# Changing a minibinder against a Bosea nuclease-like protein

The target is the nuclease-like protein from Bosea sp. 124.

Target sequence: MVERVVAHLPVLQENIALAPPFQIINGQSFSNAELSMRLAAISGPERDAVCVADNGDLWACGLAARATLSNLIQTTALNCDAVAGPRRHVEGSCRLPDKASLAARLVALGFARPAQPGHFEVELTEARRHRRGLWNGDWTVRAASPSFVAGQTLPSQASVP

Starting binder: MKLTKKDKEKIFEAIGGSADNIRILEIGFSDSYVKNGELQEKIFYIIEHDGKEYRVDSAYNPKTNTTKFLPDLLER

In silico complex, binder last:
């Protein structure tokens, strides 16, 4: 029996045009019919993440990050450079029509952090200074909360304070 | 997304209290759905007001960045 060894060399593909419609997975990942993109060089909250704001309130920061990405790209063609992974999952960098880095824009808005020191420093500094996004609360992400059962009904309490 | 002061005012109008006394204990998520071609995120909040807990359900539209509180959201 011959065991096949699968060796995957990184193959950089440049100037890939990606077009909507996109499925936005979380604040750093999206897909279309062609491939699934994970934005390189940044990190951010998972889709279901909950954060603590400066005022102590919980907020759905994962959905806010996902919404931020959606609003930036939902009707926009992107130009990307990417390294292929398994099952059409790629990791790469994308440029908006104005040639601005998508990852940098997310960092500037406070919905992503650079994955390595030295990257996106101007954007990071501005996001932190203005307490944008998750910096409102100093990037405090809570552990996942237990799900609550829908339909908890107490008419006397629901209708009277 | 983050509950605004106006969001908290809508909640306490339904339960008859002060927006200043609303504390968010938990946030939960349900299946997303599409309405009129726009994605809606279902989010529920467990809040405390004057020693009582309430479940508040909402639909968040990320395209418009708006939250609508659903009629069945203001149950205990």
């Amino acid at each position: 029996m011959v065991e096949r060894v699968v060796a995957h060399l990184p193959v950089l593909q440049e100037n890939i045009a990606l077009a909507p419609p996109f499925q936005i997975i979380n604040g750093q990942s999206f897909s279309n019919a062609e491939l699934s993109m994970r934005l390189a060089a940044i990190s951010g909250p998972e889709r279901d993440a909950v954060c603590v704001a400066d005022n102590g309130d919980l907020w759905a920061c994962g959905l806010a990050a996902r919404a931020t990405l959606s609003n930036l790209i939902q009707t926009t063609a992107l130009n990307c450079d990417a390294v292929a992974g398994p099952r059409r999952h790629v990791e790469g960098s994308c440029r908006l029509p104005d040639k601005a880095s998508l990852a940098a824009r997310l960092v500037a808005l406070g919905f992503a952090r650079p994955a390595q020191p030295g990257h996106f420093e101007v954007e990071l500094t501005e996001a932190r200074r203005h307490r944008r996004g998750l910096w409102n609360g100093d990037w405090t992400v809570r552990a996942a909360s237990p799900s609550f059962v829908a339909g908890q009904t107490l008419p006397s309490q629901a209708s009277v304070p | 997304m983050k509950l605004t002061k106006k969001d908290k005012e809508k909640i306490f109008e339904a339960i008859g209290g002060s927006a200043d006394n609303i504390r968010i204990l938990e946030i939960g998520f349900s299946d997303s759905y599409v309405k009129n071609g726009e994605l809606q995120e279902k989010i529920f909040y467990i809040i405390e007001h004057d020693g009582k807990e309430y479940r508040v359900d909402s639909a968040y539209n990320p395209k418009t960045n708006t939250t609508k509180f659903l009629p069945d959201l203001l149950e205990r």

All structures and outcomes here are computed predictions, and none comes from an experiment.

## 1. F29I, F44L, E75D

Binder F29, on the first strand, rests against target D48, V50, A60 and L63. Binder F44 has no stable contact, and E75 grazes target A158. The three changes are predicted to be tolerated, without gain, so the starting design remains the incumbent.

I29 keeps only target D48 and L63, while L44 reaches target F148 and D75 stays peripheral. Losses and gains may cancel.

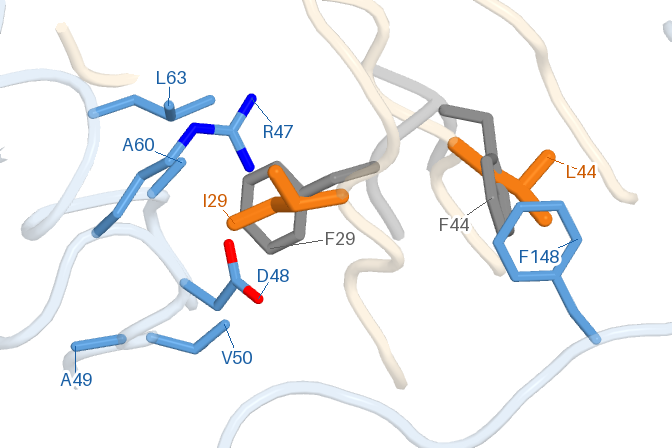
F29I and F44L near target D48, V50, L63 and F148, with old side chains gray, new ones orange and target residues blue. In every panel, a dashed line is a polar contact in that particular model; the text goes by what most predictions agree on, which may be fewer bonds.

## 2. I27V

I27, also on the first strand, sits on the hydrophobic target residues V50, L58 and W59. Shortening it is predicted to impair binding. Valine keeps those partners and adds target A60 in a shifted pose, so the contacts don't explain the loss.

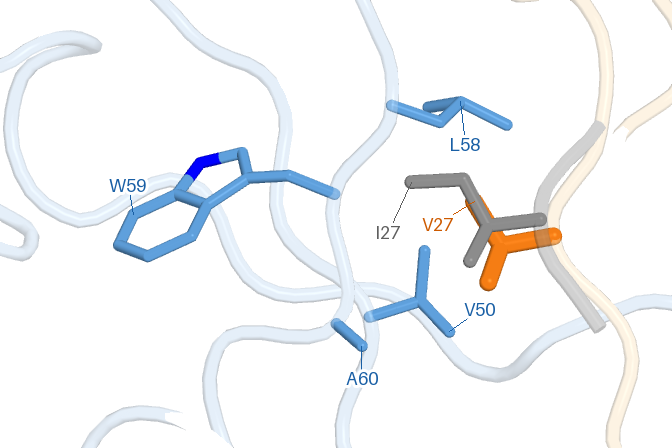
I27V beside target V50, L58, W59 and A60.

## 3. K2R, E26D, L39F

Near the binder's N-terminus, K2 lies against target A53 and W59. E26 hydrogen-bonds to target S145, and L39 brushes target R66. Predicted affinity is lower for this combination.

R2 trades target A53 for N136, D26 adds a salt bridge to target R142, and F39 leans on target R66. These look useful individually, but the accompanying shift may worsen the overall fit.

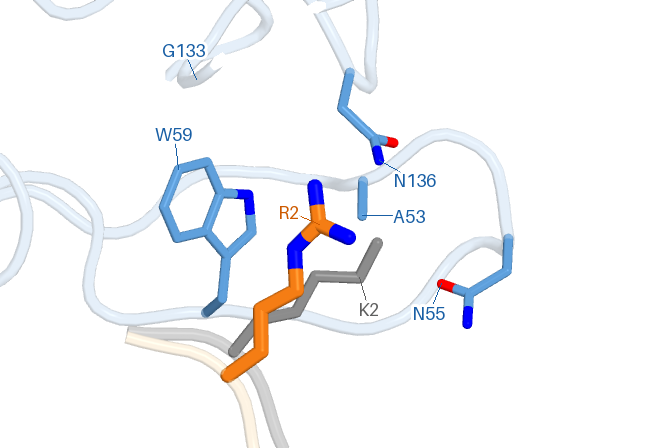
K2R near target A53, W59 and N136.

## 4. K42Y

K42, on the binder's third strand, has no lasting target contact. Tyrosine here is predicted to be severely damaging. The ring only skims target F148, and binder E41 loses its salt bridge to target R47. The added bulk possibly displaces the binder.

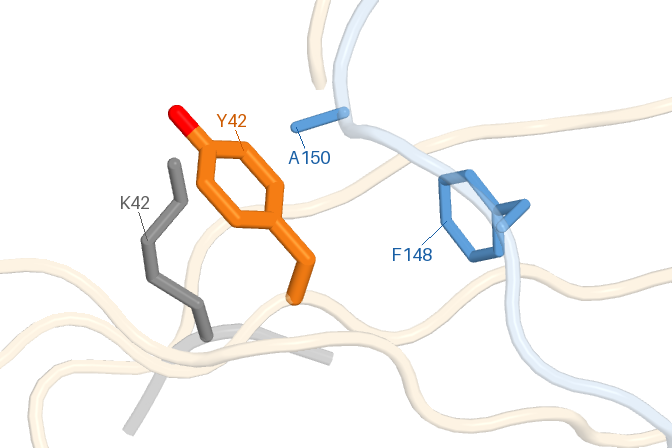
K42Y with target F148 and A150.

## 5. E41D, K63S

E41, on the third strand, pairs with target R47 and R66 and touches target L63. Loop residue K63 grazes target N71 and Q74. The pair is computed to be favorable and becomes the incumbent.

D41 keeps target R66 and L63 but gives up R47, while S63 stays marginal. The second salt bridge seems dispensable, though neither change can be credited alone.

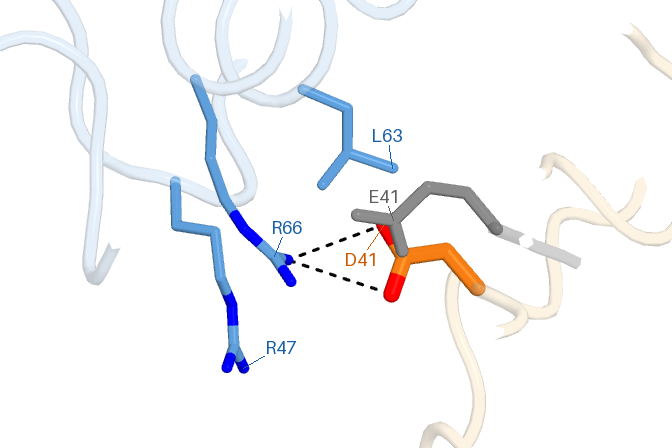
E41D among target R47, L63 and R66.

## 6. V34Y

V34, on the binder's second strand, does not engage the target. This change is predicted to diminish binding. Tyrosine finds no stable partner either, and although the pose moves, the contacts offer no explanation.

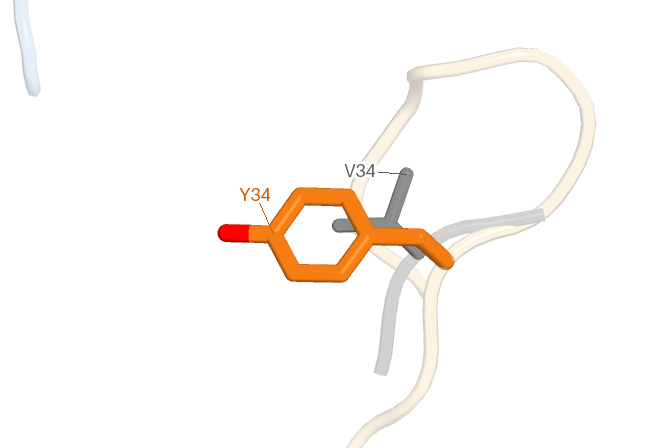
V34Y, with no target residue near enough to draw.

## 7. F29D, Y54F

F29 covers target D48, V50, A60 and L63, while Y54, on the binder's fourth strand, has no regular partner. The result is computed to be unfavorable.

D29 gains a salt bridge to target R47 but keeps only L63 of its old patch. F54 reaches target L154, and binder Y60 leaves target A67. An ion pair probably repays little of the lost ring packing.

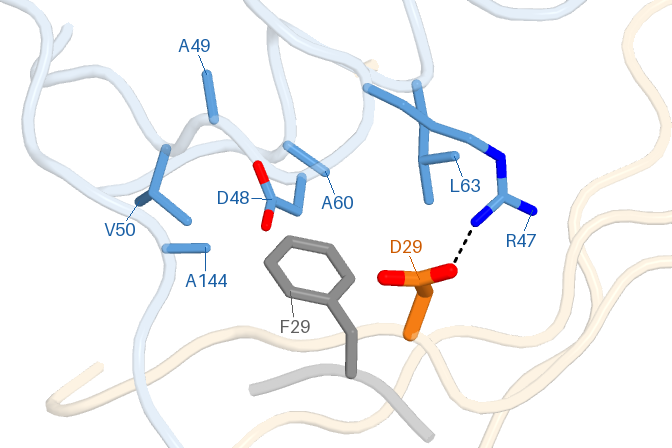
F29D near target R47, D48, V50, A60 and L63.

## 8. F29K, T67I, L73E

F29 occupies that same patch, whereas binder T67 and L73 lack stable contacts. Predicted affinity is far lower with these changes, and the binder can no longer be placed reliably. Putting a charge on a mostly nonpolar surface is a plausible cause, but the other two changes may contribute.

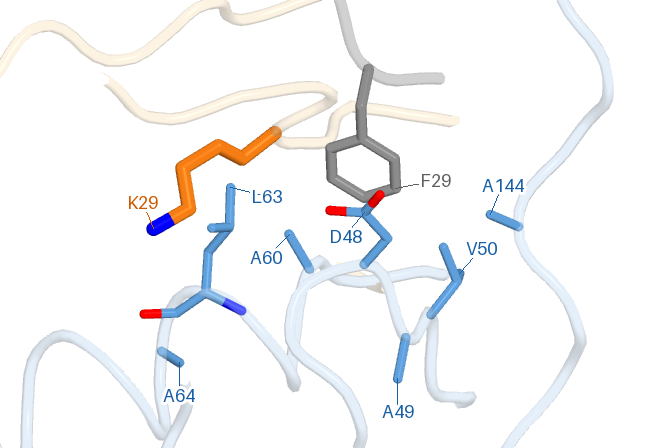
F29K laid onto the earlier pose, near target D48, V50, A60 and L63.

## 9. S30G

S30 sits in the binder loop just after F29, with no consistent target contact. Glycine is predicted to improve binding and is carried forward. It adds no contact itself, but the pose shifts. Glycine allows unusual backbone angles, which may help the neighboring strand settle.

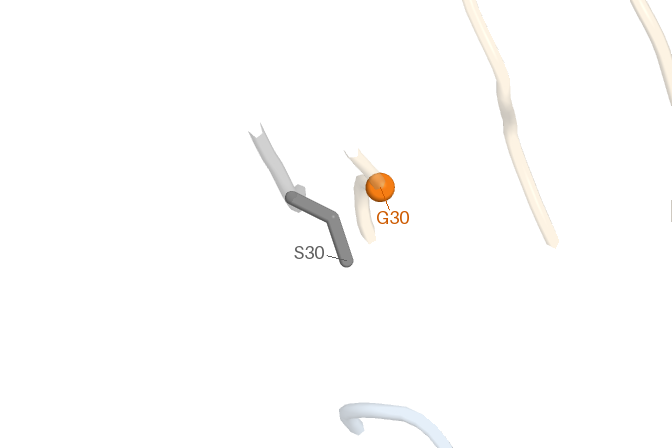
S30G, with no target residue within drawing range.

## 10. K2R, I27V, V34Y, F44E

K2 now touches target W59 and N136, I27 lies on target V50, L58 and W59, and F44 meets target F148. V34 has no partner. Together the changes are predicted to be advantageous, and all four enter the incumbent.

R2 adds a hydrogen bond to the backbone of target G133, V27 adds target A60, E44 stays on target F148, and Y34 remains unengaged. The backbone of binder I24 gains hydrogen bonds to target D57 and L58, while binder M1 loses its bond to target A60. I27V and V34Y were each unfavorable alone, so their effects may depend on context, or the other changes may outweigh them.

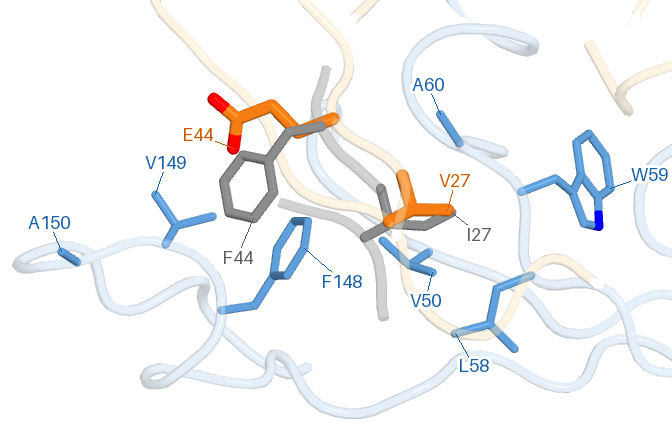
I27V and F44E with target V50, L58, W59, A60 and F148.

## 11. R2H, K8Q, S32Y, D41M

R2 contacts target W59, N136 and G133, and S32 brushes target R47. K8 forms a salt bridge with target D57, while D41 forms one with target R66 and touches L63 nearby. This set is predicted to impair binding severely.

No dependable pose emerges. Removing the binder's half of two salt bridges is a likely contributor, though the four changes can't be separated.

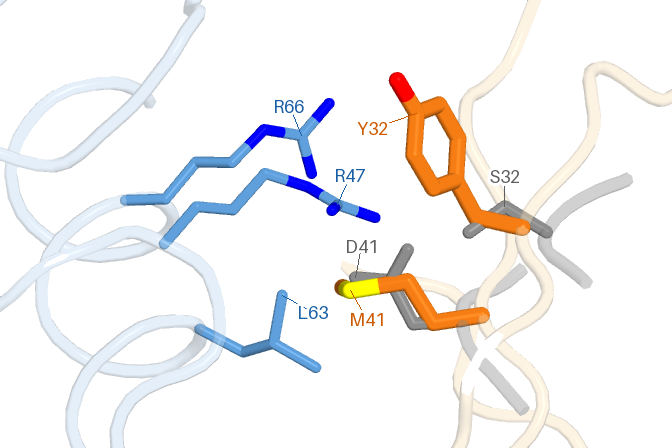
S32Y and D41M laid onto the earlier pose, near target R47, L63 and R66.

## 12. R2I

R2 lies along target W59 and N136 and bonds to the backbone of target G133. Predicted affinity is essentially unchanged with isoleucine, so the incumbent keeps arginine. I2 loses the hydrogen bond but touches target A53, W59 and N136, suggesting that nonpolar packing can substitute.

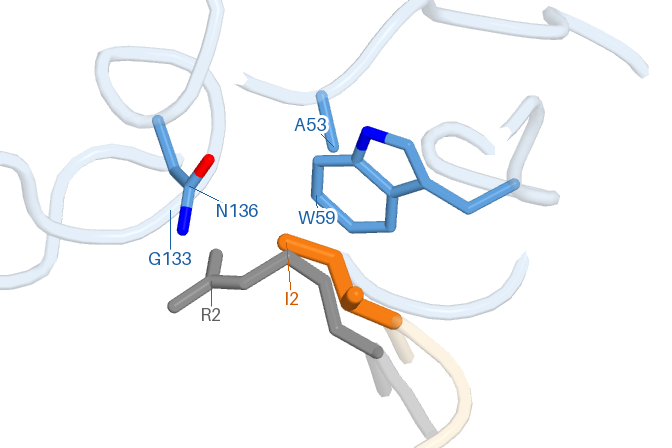
R2I beside target A53, W59, G133 and N136.

## 13. Y45R

Y45, on the binder's third strand, makes no persistent target contact. Arginine is computed to be unfavorable. It barely reaches target F148, and the binder shifts, gaining two hydrogen bonds elsewhere but losing some packing against target L63 and A67. The tyrosine may support the binder's own fold.

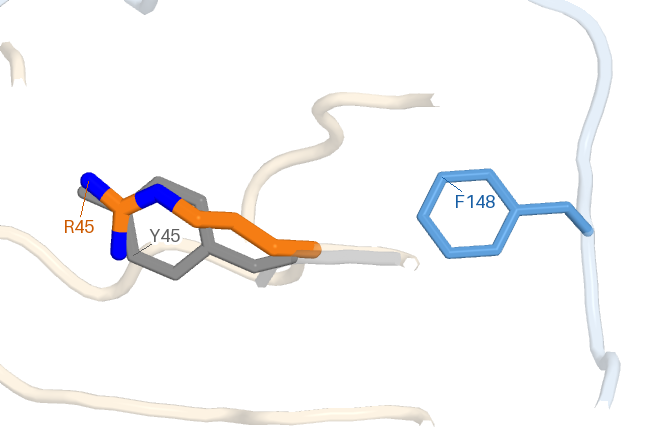
Y45R near target F148, with the old binder laid onto the new pose.

## 14. F12A, D41E, K42P

D41 contacts target L63 and R66. Neither F12, in the binder's helix, nor K42 has a stable target partner. The trio is predicted to boost binding and becomes the incumbent.

E41 keeps the salt bridge to target R66 but leaves L63, and A12 and P42 remain unengaged. Binder E26 and V27 gain hydrogen bonds to target S145, the latter backbone to backbone, while packing on target A67 is lost. Better seating of the first strand may explain the gain, but no single change is isolated.

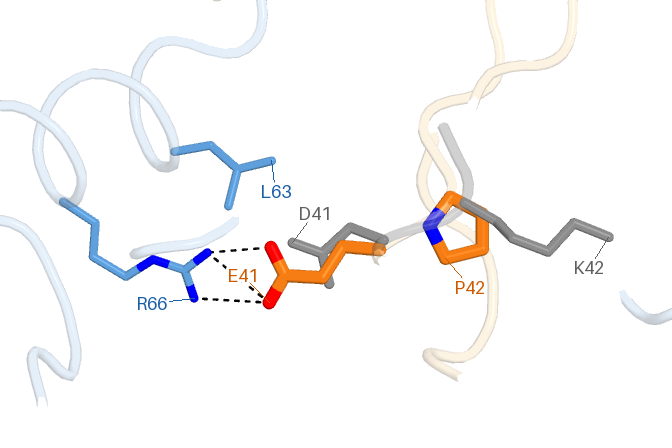
D41E and K42P near target L63 and R66, with the old binder laid onto the new pose.

## 15. R2S, I22L, E75Y

R2 rests on target W59 and N136, while loop residues I22 and E75 graze target D57 and Q157, respectively. These changes are predicted to be damaging.

S2 retains only target W59, L22 stays marginal, and Y75 has no stable contact. Serine may be too short to cover the surface that arginine and isoleucine both reach.

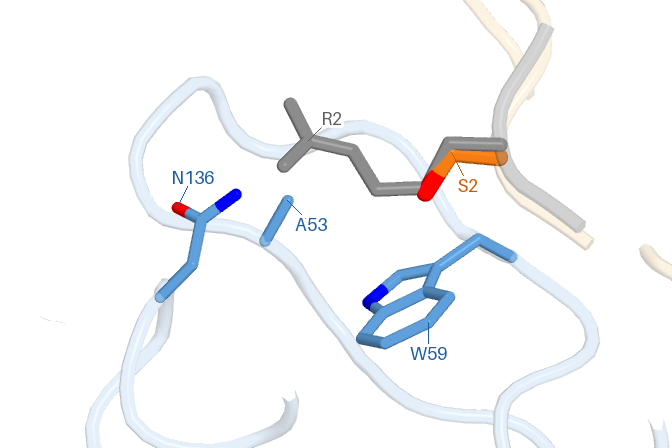
R2S with target A53, W59 and N136.

## 16. I22E

Binder I22 makes only glancing contact with target D57. With glutamate, predicted affinity is lower. The pose holds and E22 still skims that aspartate, so repulsion between the two acids is a reasonable guess.

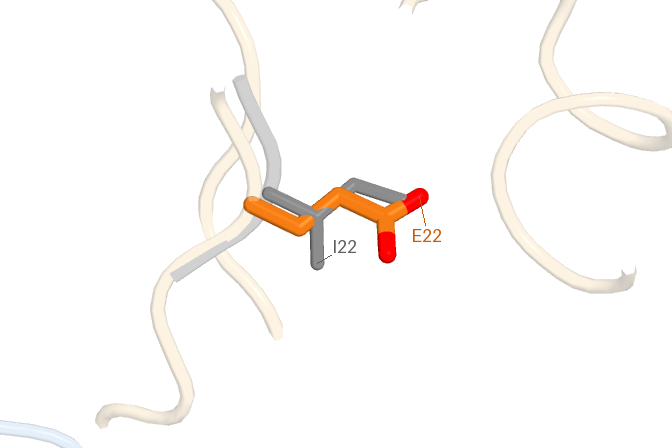
I22E, with no target residue close enough to show.

## 17. I24L

I24, on the first strand, nestles against target D57 and L58 and hydrogen-bonds to both through its backbone. Leucine is computed to be strongly unfavorable.

L24 keeps the packing but loses both bonds, and binder V27 slips off target W59. Isoleucine's beta branching favors an extended backbone, which probably keeps this strand aligned with the target.

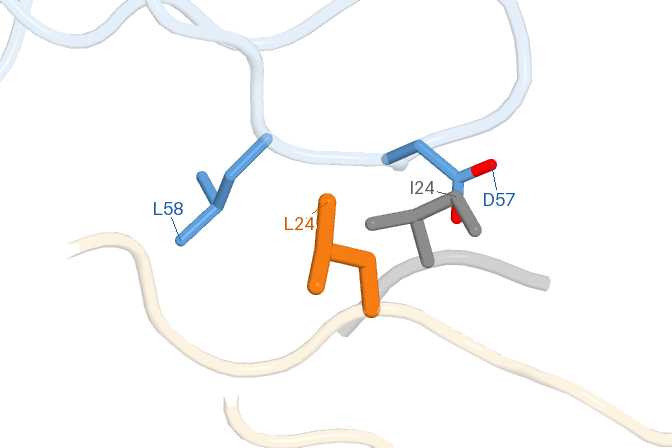
I24L against target D57 and L58.

## 18. K8Q

K8 reaches from the binder's helix to form a salt bridge with target D57. Glutamine is predicted to diminish binding. Q8 holds no stable contact, which suggests that the positive charge matters and polarity alone is insufficient.

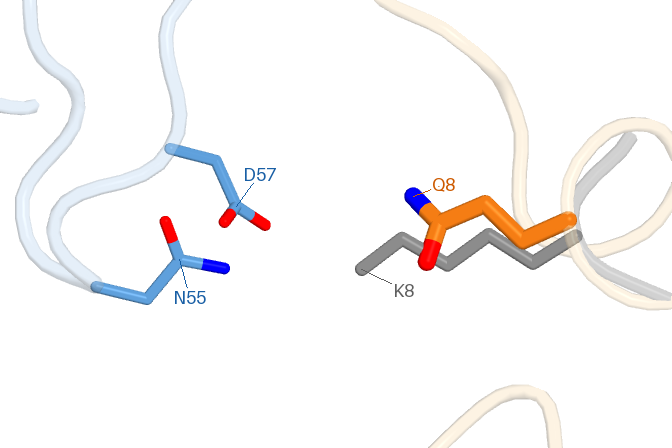
K8Q near target N55 and D57.

## What the predictions favor

Design 14 is the best overall, with predicted affinity far higher than the starting binder's. It carries K2R, F12A, I27V, S30G, V34Y, K42P, F44E and K63S, with position 41 back at glutamate.

Final binder: MRLTKKDKEKIAEAIGGSADNIRILEVGFGDSYYKNGELQEPIEYIIEHDGKEYRVDSAYNPSTNTTKFLPDLLER

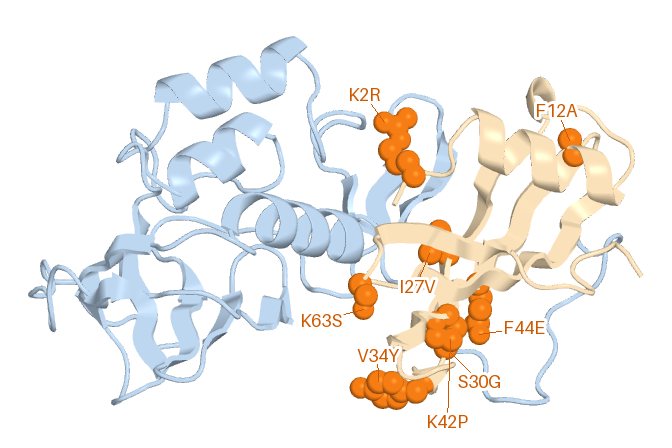
The final complex, with the target pale blue, the binder pale orange and side chains that differ from the start as orange spheres.

The predictions favor an interface built around the binder's first strand. That means isoleucine at 24, with backbone bonds to target D57 and L58, and a branched hydrophobic residue at 27 against target V50, L58 and W59. Binder positions 26 and 27 also hydrogen-bond to target S145. Position 29 suits a hydrophobe such as phenylalanine over target V50, A60 and L63, followed by glycine at 30.

Around that strand, the favored designs put lysine at 8 opposite target D57, an acid at 41 opposite target R66, and a side chain with substantial nonpolar surface at 2 against target W59. Binder M1 and I43 add packing on target L63, and binder E44 and R55 meet target F148.

The predictions argue against leucine at 24, an acid at 22, a neutralized position 8, tyrosine at 42 and arginine at 45. A charge at 29 and serine at 2 also look unfavorable, though both appear only alongside other changes.